# Side-chain choices in a minibinder against a TetR family regulator

A leucine on one of the target's helices lay at the centre of the binding site, surrounded by other nonpolar side chains and a rim of serines and lysines. The target was a TetR family transcriptional regulator from Streptomyces, and the binder was a 75-residue minibinder. All structures and binding effects described here were predicted by computation, not measured in a laboratory.

Target sequence: MAKQHRAVRTRAALVQAASAQFDRDGYDGTSLAKVCKAAGISLGALTFHFSSKGELADAVMAEGRALTQATLLRVTARPGPALGKVVELTLELTRLLEKETSVRSAVRLARERPGTGGWSDIWLPVVQQLLDQAHANGQLRGGTRPADVTTLVEYLTAGAEAYLRRGLQAGAASGSGVAQLESIWRLALSGVCVEEAGVSGETGRAPGAGQAEPPLPAGPFGDDTSGSGGSGSGGVIHS

Starting binder sequence: SNKKGFTAEQMDAFIDSVADEQRAKGKTAAQVMRAVNKAVKESGYLDDDGPEGERRFDSVLAHLIKLKKFLEANE

Modelled complex:
Amino acid sequence: MAKQHRAVRTRAALVQAASAQFDRDGYDGTSLAKVCKAAGISLGALTFHFSSKGELADAVMAEGRALTQATLLRVTARPGPALGKVVELTLELTRLLEKETSVRSAVRLARERPGTGGWSDIWLPVVQQLLDQAHANGQLRGGTRPADVTTLVEYLTAGAEAYLRRGLQAGAASGSGVAQLESIWRLALSGVCVEEAGVSGETGRAPGAGQAEPPLPAGPFGDDTSGSGGSGSGGVIHS
Amino acid sequence: SNKKGFTAEQMDAFIDSVADEQRAKGKTAAQVMRAVNKAVKESGYLDDDGPEGERRFDSVLAHLIKLKKFLEANE
Repeated sequence: MAKQHRAVRTRAALVQAASAQFDRDGYDGTSLAKVCKAAGISLGALTFHFSSKGELADAVMAEGRALTQATLLRVTARPGPALGKVVELTLELTRLLEKETSVRSAVRLARERPGTGGWSDIWLPVVQQLLDQAHANGQLRGGTRPADVTTLVEYLTAGAEAYLRRGLQAGAASGSGVAQLESIWRLALSGVCVEEAGVSGETGRAPGAGQAEPPLPAGPFGDDTSGSGGSGSGGVIHS
Repeated sequence: SNKKGFTAEQMDAFIDSVADEQRAKGKTAAQVMRAVNKAVKESGYLDDDGPEGERRFDSVLAHLIKLKKFLEANE
């Protein structure tokens, strides 16, 4: 029992030290000697847990991916409109990048190591599904393709990671990245959301020219308009 | 004894000699590796914290991993 608990702590210490090294120096810039020194773990103890730097990097990536998957599950399990969940997910992913060295290192390692899956592979399929739902529910403006909004999400998340990494290098106090992304979403959503009463002055939309629905308790995305049907448009504008 | 002056080849040979002695006593792969790791620690070969120490660490690690795989493949 005591030996099993020590072995678990030793492995965790190696992974944690490696995460910090990989985050700071990248895959090629990290040595197992430095990881062992930082963790206070002998070369001998290392050989019982890992056979290579690649194996250790795999363990770091697995930890960051597990945290990302847990966040994905938690956000998607909440009630609420699909577009709101997409926005919340990007904010939570940005908070993970701010708080969790293992997530930052996993993202960096996925970029630097050939043949590894990308960090976005974990969450982009779910984002696409949610945006398809938002589209089917009439939450996206006419002519807005869910795939383009998915790409916007990917770009914003990648940009947030890059911006946050530059701030950490400059020694800036962390914690502004989530607020900044919230502000960017308010701007972007004015271009992608359907204003419930203002859906392009056509007839046949919900009654009332101004506030068409009763107030909903939901945040900035409170309206869920069920304008589905007849939206099988094949004439999508290509760009 | 002190192996701080060894070349990588001399250190590999030392590791192998410790492993051979333990195998001759009928030790398991795990027991052999534990004895080898103790001998490496006591040798002082890895005591340098500078760039040479990092090179030595990587060289010894690579040899220990090869030895471990050999021992497990051969009992």

The starting binder engaged the target mainly through helix 3. Its F57, V60, L61 and L64 gathered around the central leucine, target L43, while its I65 rested on target T47 and S51. Each variant was made from, and compared with, the best binder so far, called the parent sequence.

## 1. N37->Y

N37->Y was flagged as probably binding more loosely than the parent sequence. Binder N37, in helix 2, had rested against target G44. A glycine allows a close approach that may have left little room for a tyrosine ring, although the variant could not be placed reliably enough to tell.

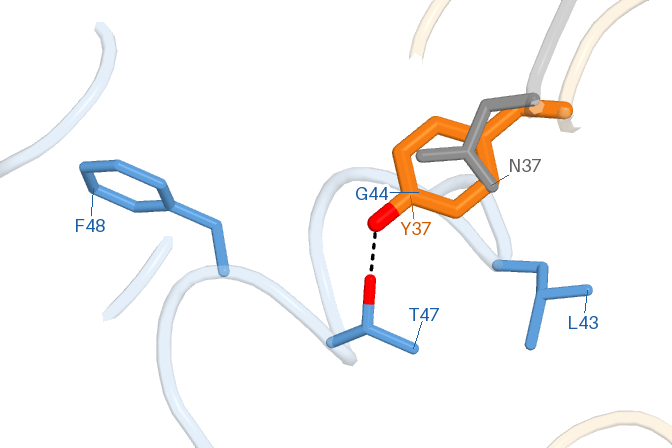
N37->Y is shown near target L43, G44, T47 and F48, with the old side chain gray, the new one orange and target residues blue. These views use one predicted model apiece and draw its polar contacts as dashes; the text follows the consensus of the predictions, so the two can differ.

## 2. E54->R

For binding to the target, E54->R was predicted to be strongly detrimental. Binder E54, in helix 3, had only grazed target S31, A33 and K34, and the variant had no dependable binding geometry. Replacing a negative charge with a positive one near that lysine may have caused repulsion.

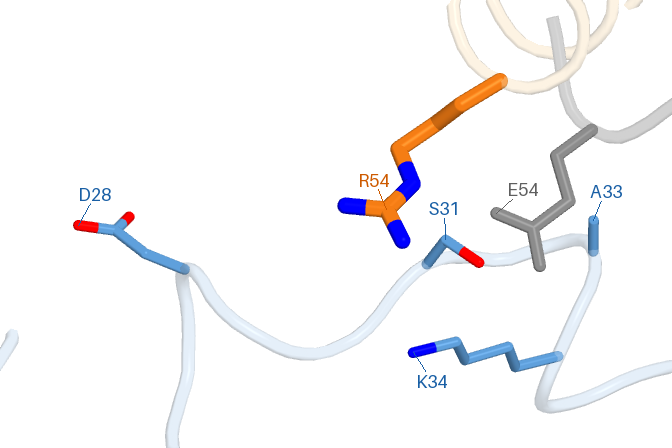
E54->R is shown with target D28, S31, A33 and K34.

## 3. L64->R

The L64->R variant's affinity was estimated to be far lower than that of the parent sequence. Binder L64 had lain against target L43 and T47. The arginine's contacts were uncertain, but a charged group would plausibly fit poorly against the central leucine.

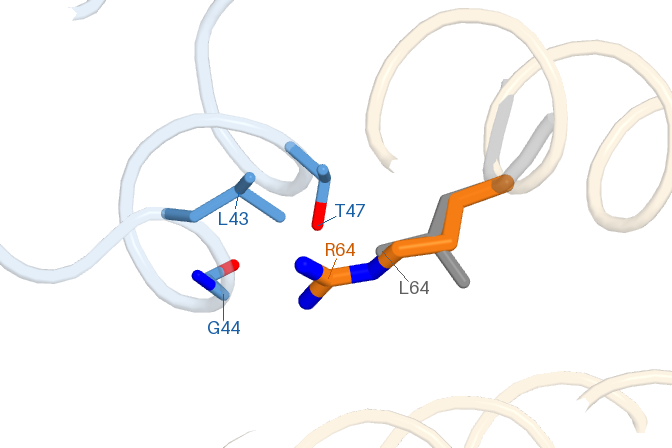
L64->R is overlaid on the earlier design's pose, beside target L43, G44 and T47.

## 4. E54->N + F57->Y + I65->V

E54->N + F57->Y + I65->V rendered the binder much less potent in predicted binding, with no well-defined complex. Binder F57 had occupied a nonpolar patch formed by target L32, A33, C36, L43 and L46. Burying a tyrosine hydroxyl there could be costly, but its effect could not be separated from those of the other helix 3 substitutions.

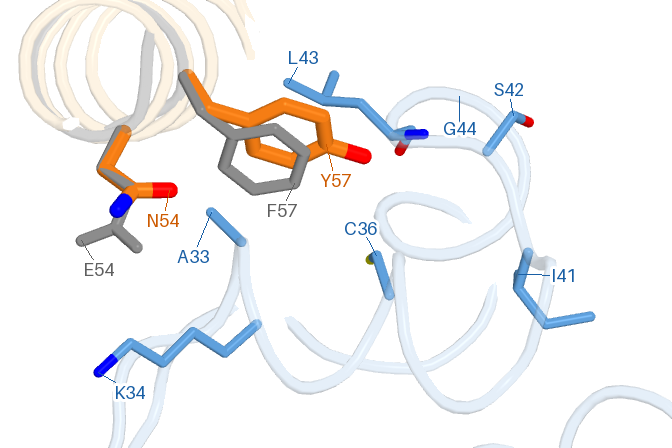
F57->Y and E54->N are overlaid on the earlier design's pose, near target A33, K34, C36 and L43.

## 5. E54->H + F57->M + K68->N

The change was E54->H + F57->M + K68->N, and the computed hold on the target became much looser. The binder gave up its aromatic ring at 57, its acid near target K34 and a helix 3 lysine that had brushed target T47. The new contacts were unresolved, and no single substitution could be blamed.

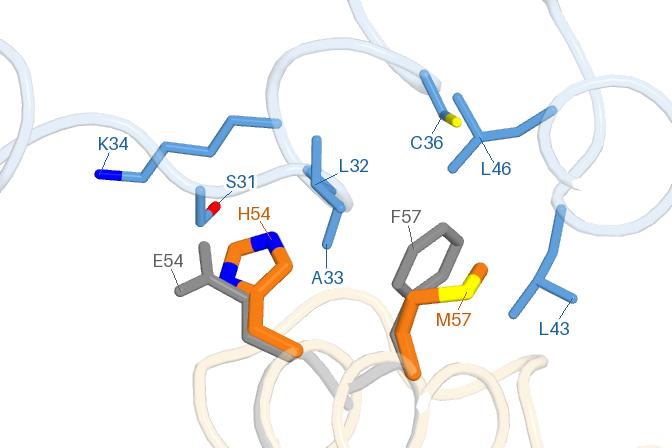
F57->M and E54->H are overlaid on the earlier design's pose, near target S31, L32, K34, L43 and L46.

## 6. D49->E + F57->A + V60->A

Against the target, the D49->E + F57->A + V60->A variant was predicted to perform far worse than the parent sequence. Binder D49, in a loop, had made only glancing contact with target K37, whereas binder F57 and V60 had both covered target L43. The alanines probably stripped away much of that cover, though the effects were not isolated and the bound arrangement was uncertain.

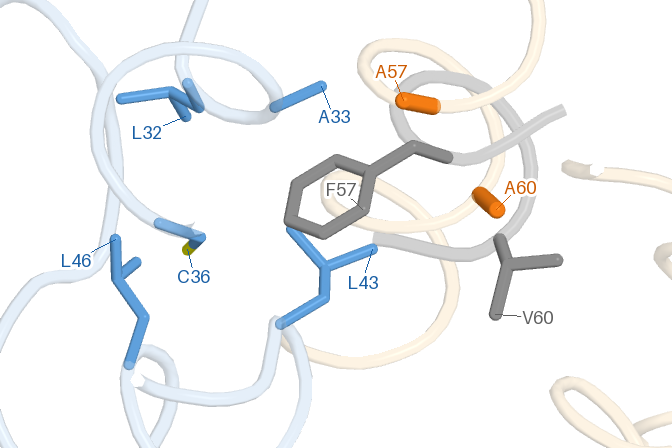
F57->A and V60->A are shown with target L32, A33, C36, L43 and L46.

## 7. E54->Y

E54->Y was flagged as probably binding far more loosely than the parent sequence. No trustworthy complex emerged, although binder E54 had only skimmed the target. Since tyrosine is uncharged, repulsion could not explain both this result and the arginine result. Added bulk near target S31, A33 and K34 was a possible shared cause.

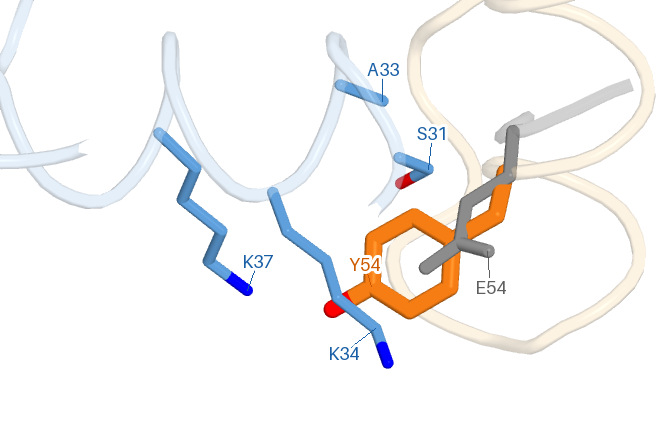
E54->Y is shown with target S31, A33, K34 and K37.

## 8. N37->Q + L46->R + I65->V

For binding, N37->Q + L46->R + I65->V was computed to be highly detrimental. The substitutions lengthened the amide facing target G44, put a charge in a binder loop near target L43, and shortened the side chain on target T47 and S51. With the variant's placement in doubt, their separate effects remained unknown.

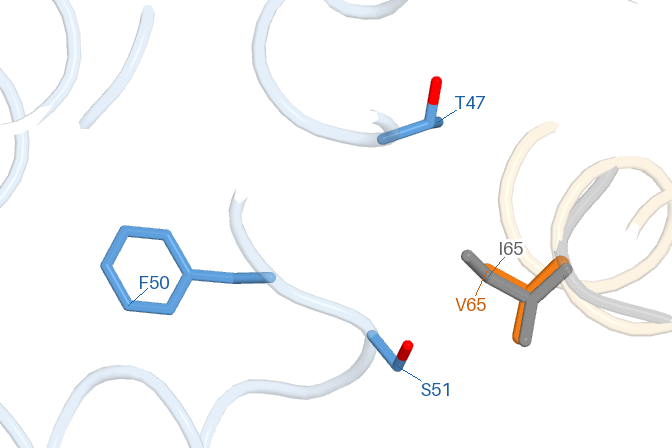
I65->V is overlaid on the earlier design's pose, beside target T47, F50 and S51.

## 9. L46->G

The L46->G variant's affinity was estimated to be much lower than that of the parent sequence. The binder's own L46 had scarcely reached target L43, so lost contact hardly explained why the variant found no settled position. Glycine may instead have loosened the loop leading into helix 3.

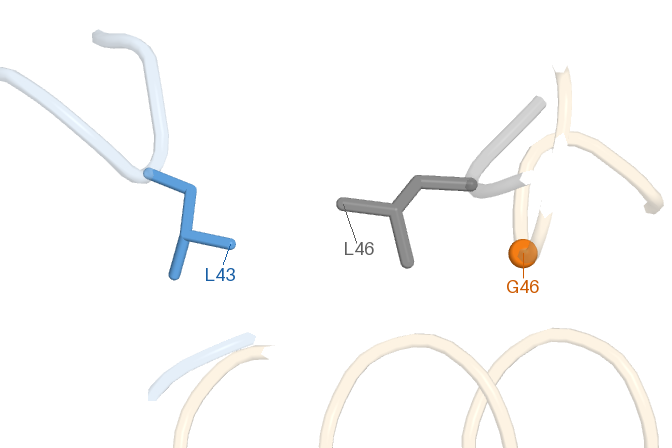
Binder L46->G is shown beside target L43.

## 10. F57->V

F57->V was predicted to render the binder far less potent at binding the target. This variant isolated position 57, and it gave no reliable complex. A short, branched valine probably could not span the patch from target L32 to L46 as the phenylalanine had, and it is also less suited to a helix.

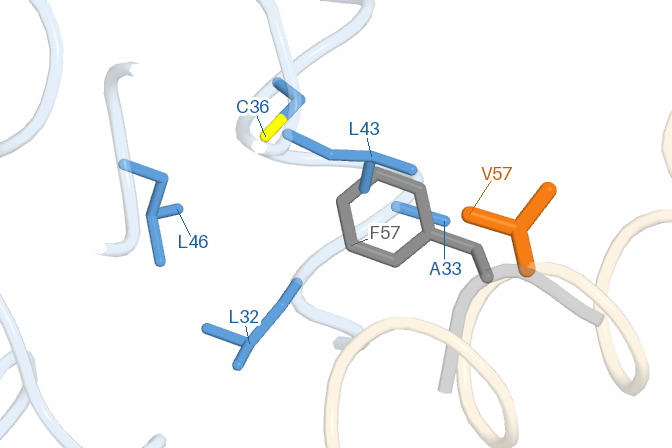
F57->V is shown with target L32, A33, C36, L43 and L46.

## 11. F57->L

With the change F57->L, the modelled hold on the target was looser, though the loss was smaller than with valine. Leucine's contacts could not be assigned. Its longer side chain may have filled more of the nonpolar patch while still falling short of a broad, flat ring. The starting design remained the parent sequence.

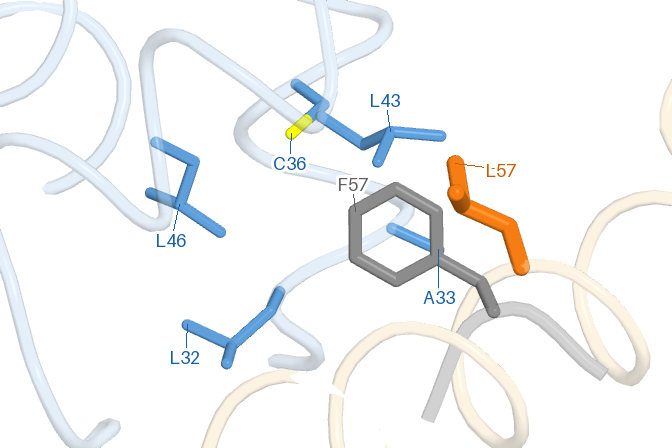
F57->L is shown with target L32, A33, C36, L43 and L46.

## 12. G50->S + I65->V + N74->Q

Against the target, the G50->S + I65->V + N74->Q variant was predicted to perform better than the parent sequence. Binder V65 kept the isoleucine's contacts with target T47 and S51, while loop position 50 and helix 3 position 74 had no persistent contact before or after. Elsewhere, binder L61 gained contact with target S51, and binder N37 lost contact with target G44.

The smaller valine may have let helix 3 settle differently, but no variant tested it alone. All three substitutions were carried forward.

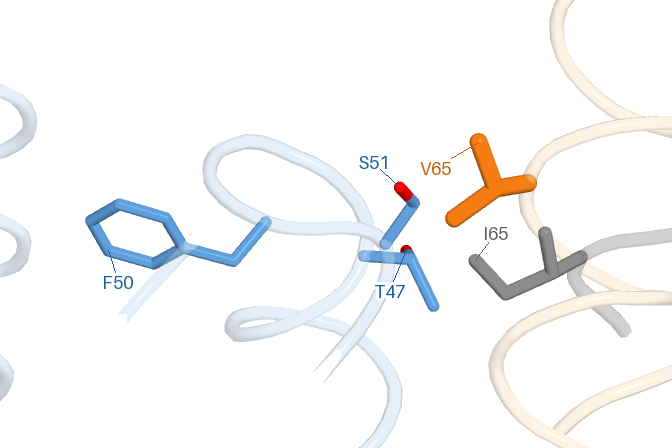
I65->V is shown with target T47, F50 and S51.

## 13. K68->W

K68->W was flagged as probably binding more tightly than the parent sequence. In that parent, binder K68 lay against target F48, and tryptophan kept the same partner. Its broad aromatic ring presumably suited the phenylalanine better than a flexible, charged lysine did. Although binder L64 lost contact with target T47, W68 joined the parent sequence.

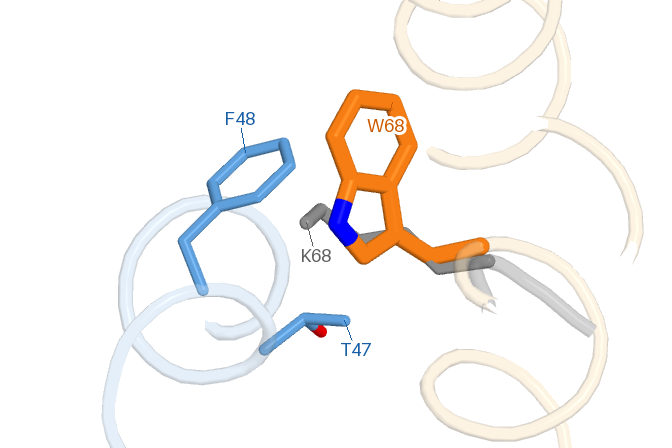
K68->W is shown with target T47 and F48.

## 14. E54->N

For binding to the target, E54->N was predicted to be roughly neutral. By this stage binder E54 rested on target S31, hydrogen-bonded to it and formed a salt bridge with target K34. Asparagine preserved both interactions with the serine but lost the salt bridge. In this background, a modestly sized polar group therefore seemed to matter more than charge. The parent sequence kept E54.

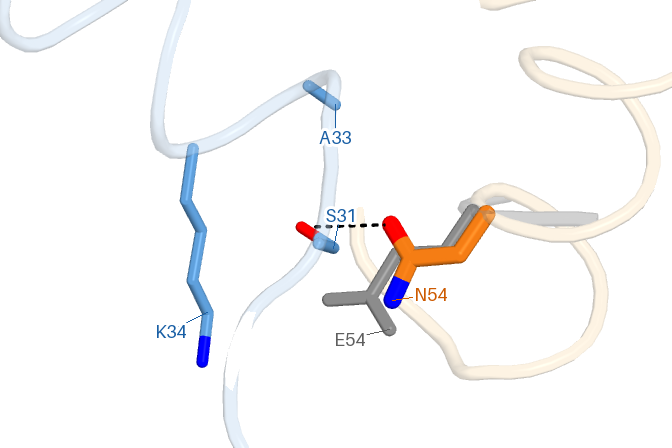
E54->N is shown with target S31, A33 and K34.

## 15. F57->D + L64->V + V65->E

The F57->D + L64->V + V65->E variant's affinity was estimated to be far below that of the parent sequence. Acids replaced the binder side chains on the nonpolar patch and on target T47 and S51, while a side chain touching target L43 was shortened. No credible complex resulted. Burying aspartate at 57 was a likely penalty, though not one tested separately.

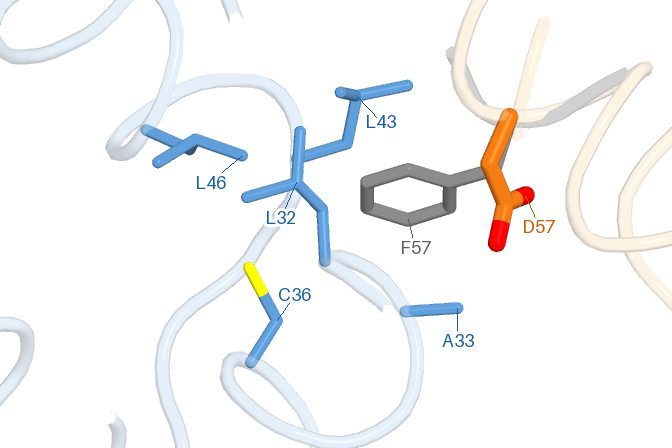
F57->D is overlaid on the earlier design's pose, among target L32, A33, C36, L43 and L46.

## 16. L61->H

L61->H rendered the binder more potent in predicted binding. Binder L61 had contacted target L43, L46, T47 and S51. Histidine retained all of these, reached target L32 and formed a hydrogen bond to the backbone of target F50. Its ring apparently suited the boundary between nonpolar side chains and a loop's polar backbone, since it could both pack and hydrogen-bond. H61 was carried forward.

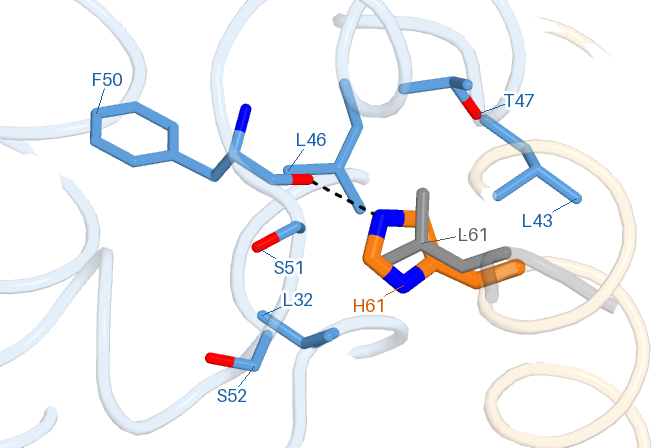
L61->H is shown with target L32, L43, L46, T47, F50 and S51.

## 17. S50->G

The change S50->G left the computed hold on the target about the same. Neither residue at this binder loop position made lasting contact with the target. The reversion suggested that serine contributed little, at least in this background, and the parent sequence kept S50.

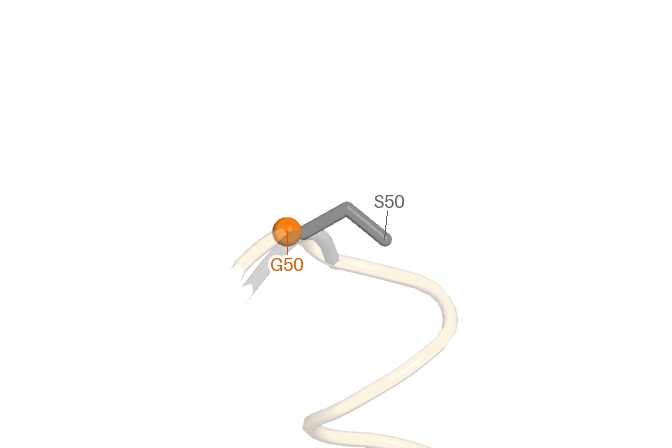
S50->G is shown with no target residue near enough to be drawn.

## 18. H61->T

Against the target, the H61->T variant was predicted to perform far worse than the parent sequence. Its position on the target was poorly defined. Threonine can form hydrogen bonds, but it was probably too short to reach the backbone of target F50 or to fill the space that histidine and leucine had occupied. H61 was retained.

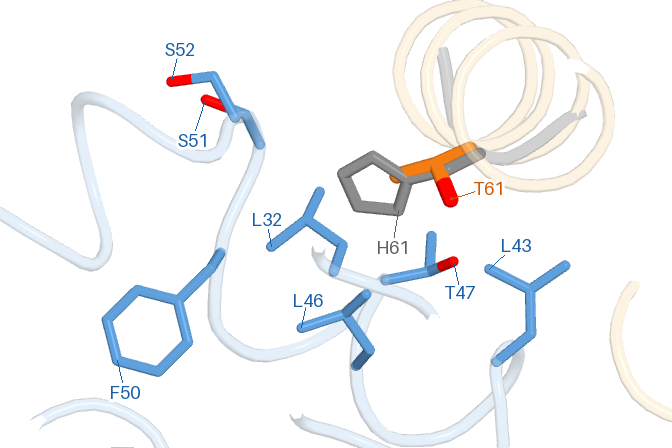
H61->T is overlaid on the earlier design's pose, near target L32, L43, L46, T47, F50 and S51.

## The final design and the target's preferences

The best design was variant 16, which carried G50->S + L61->H + I65->V + K68->W + N74->Q. It was predicted to bind far better than the starting design, and its interface was modelled with confidence.

Final binder sequence: SNKKGFTAEQMDAFIDSVADEQRAKGKTAAQVMRAVNKAVKESGYLDDDSPEGERRFDSVHAHLVKLWKFLEAQE

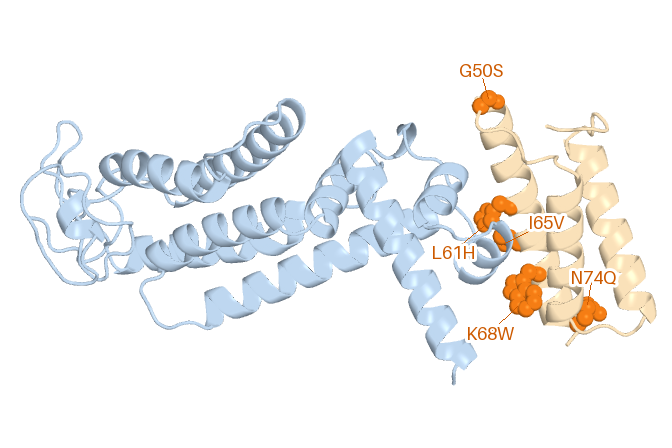
The final complex is shown with the target pale blue, the binder pale orange and side chains that differ from the start as orange spheres.

The predictions favored a binder helix with a largely nonpolar face around target L43. Phenylalanine was the best residue tried at binder position 57, where it spanned target L32, A33, C36, L43 and L46, and binder V60 and L64 completed the cover of the central leucine. Position 61 favored histidine, which combined packing with a hydrogen bond to the backbone of target F50. Position 68 favored a large aromatic side chain against target F48.

At the rim, binder V65 rested on target S51, and binder D49 formed a salt bridge with target K37, though neither was tested alone. Binder position 54 accepted glutamate or asparagine as a hydrogen-bonding partner for target S31.

The predictions disfavored smaller aliphatic residues at binder position 57, threonine at 61, arginine at 64, bulky arginine or tyrosine at 54, and tyrosine at 37. They also favored keeping leucine rather than glycine at binder loop position 46, despite its slight contact with the target.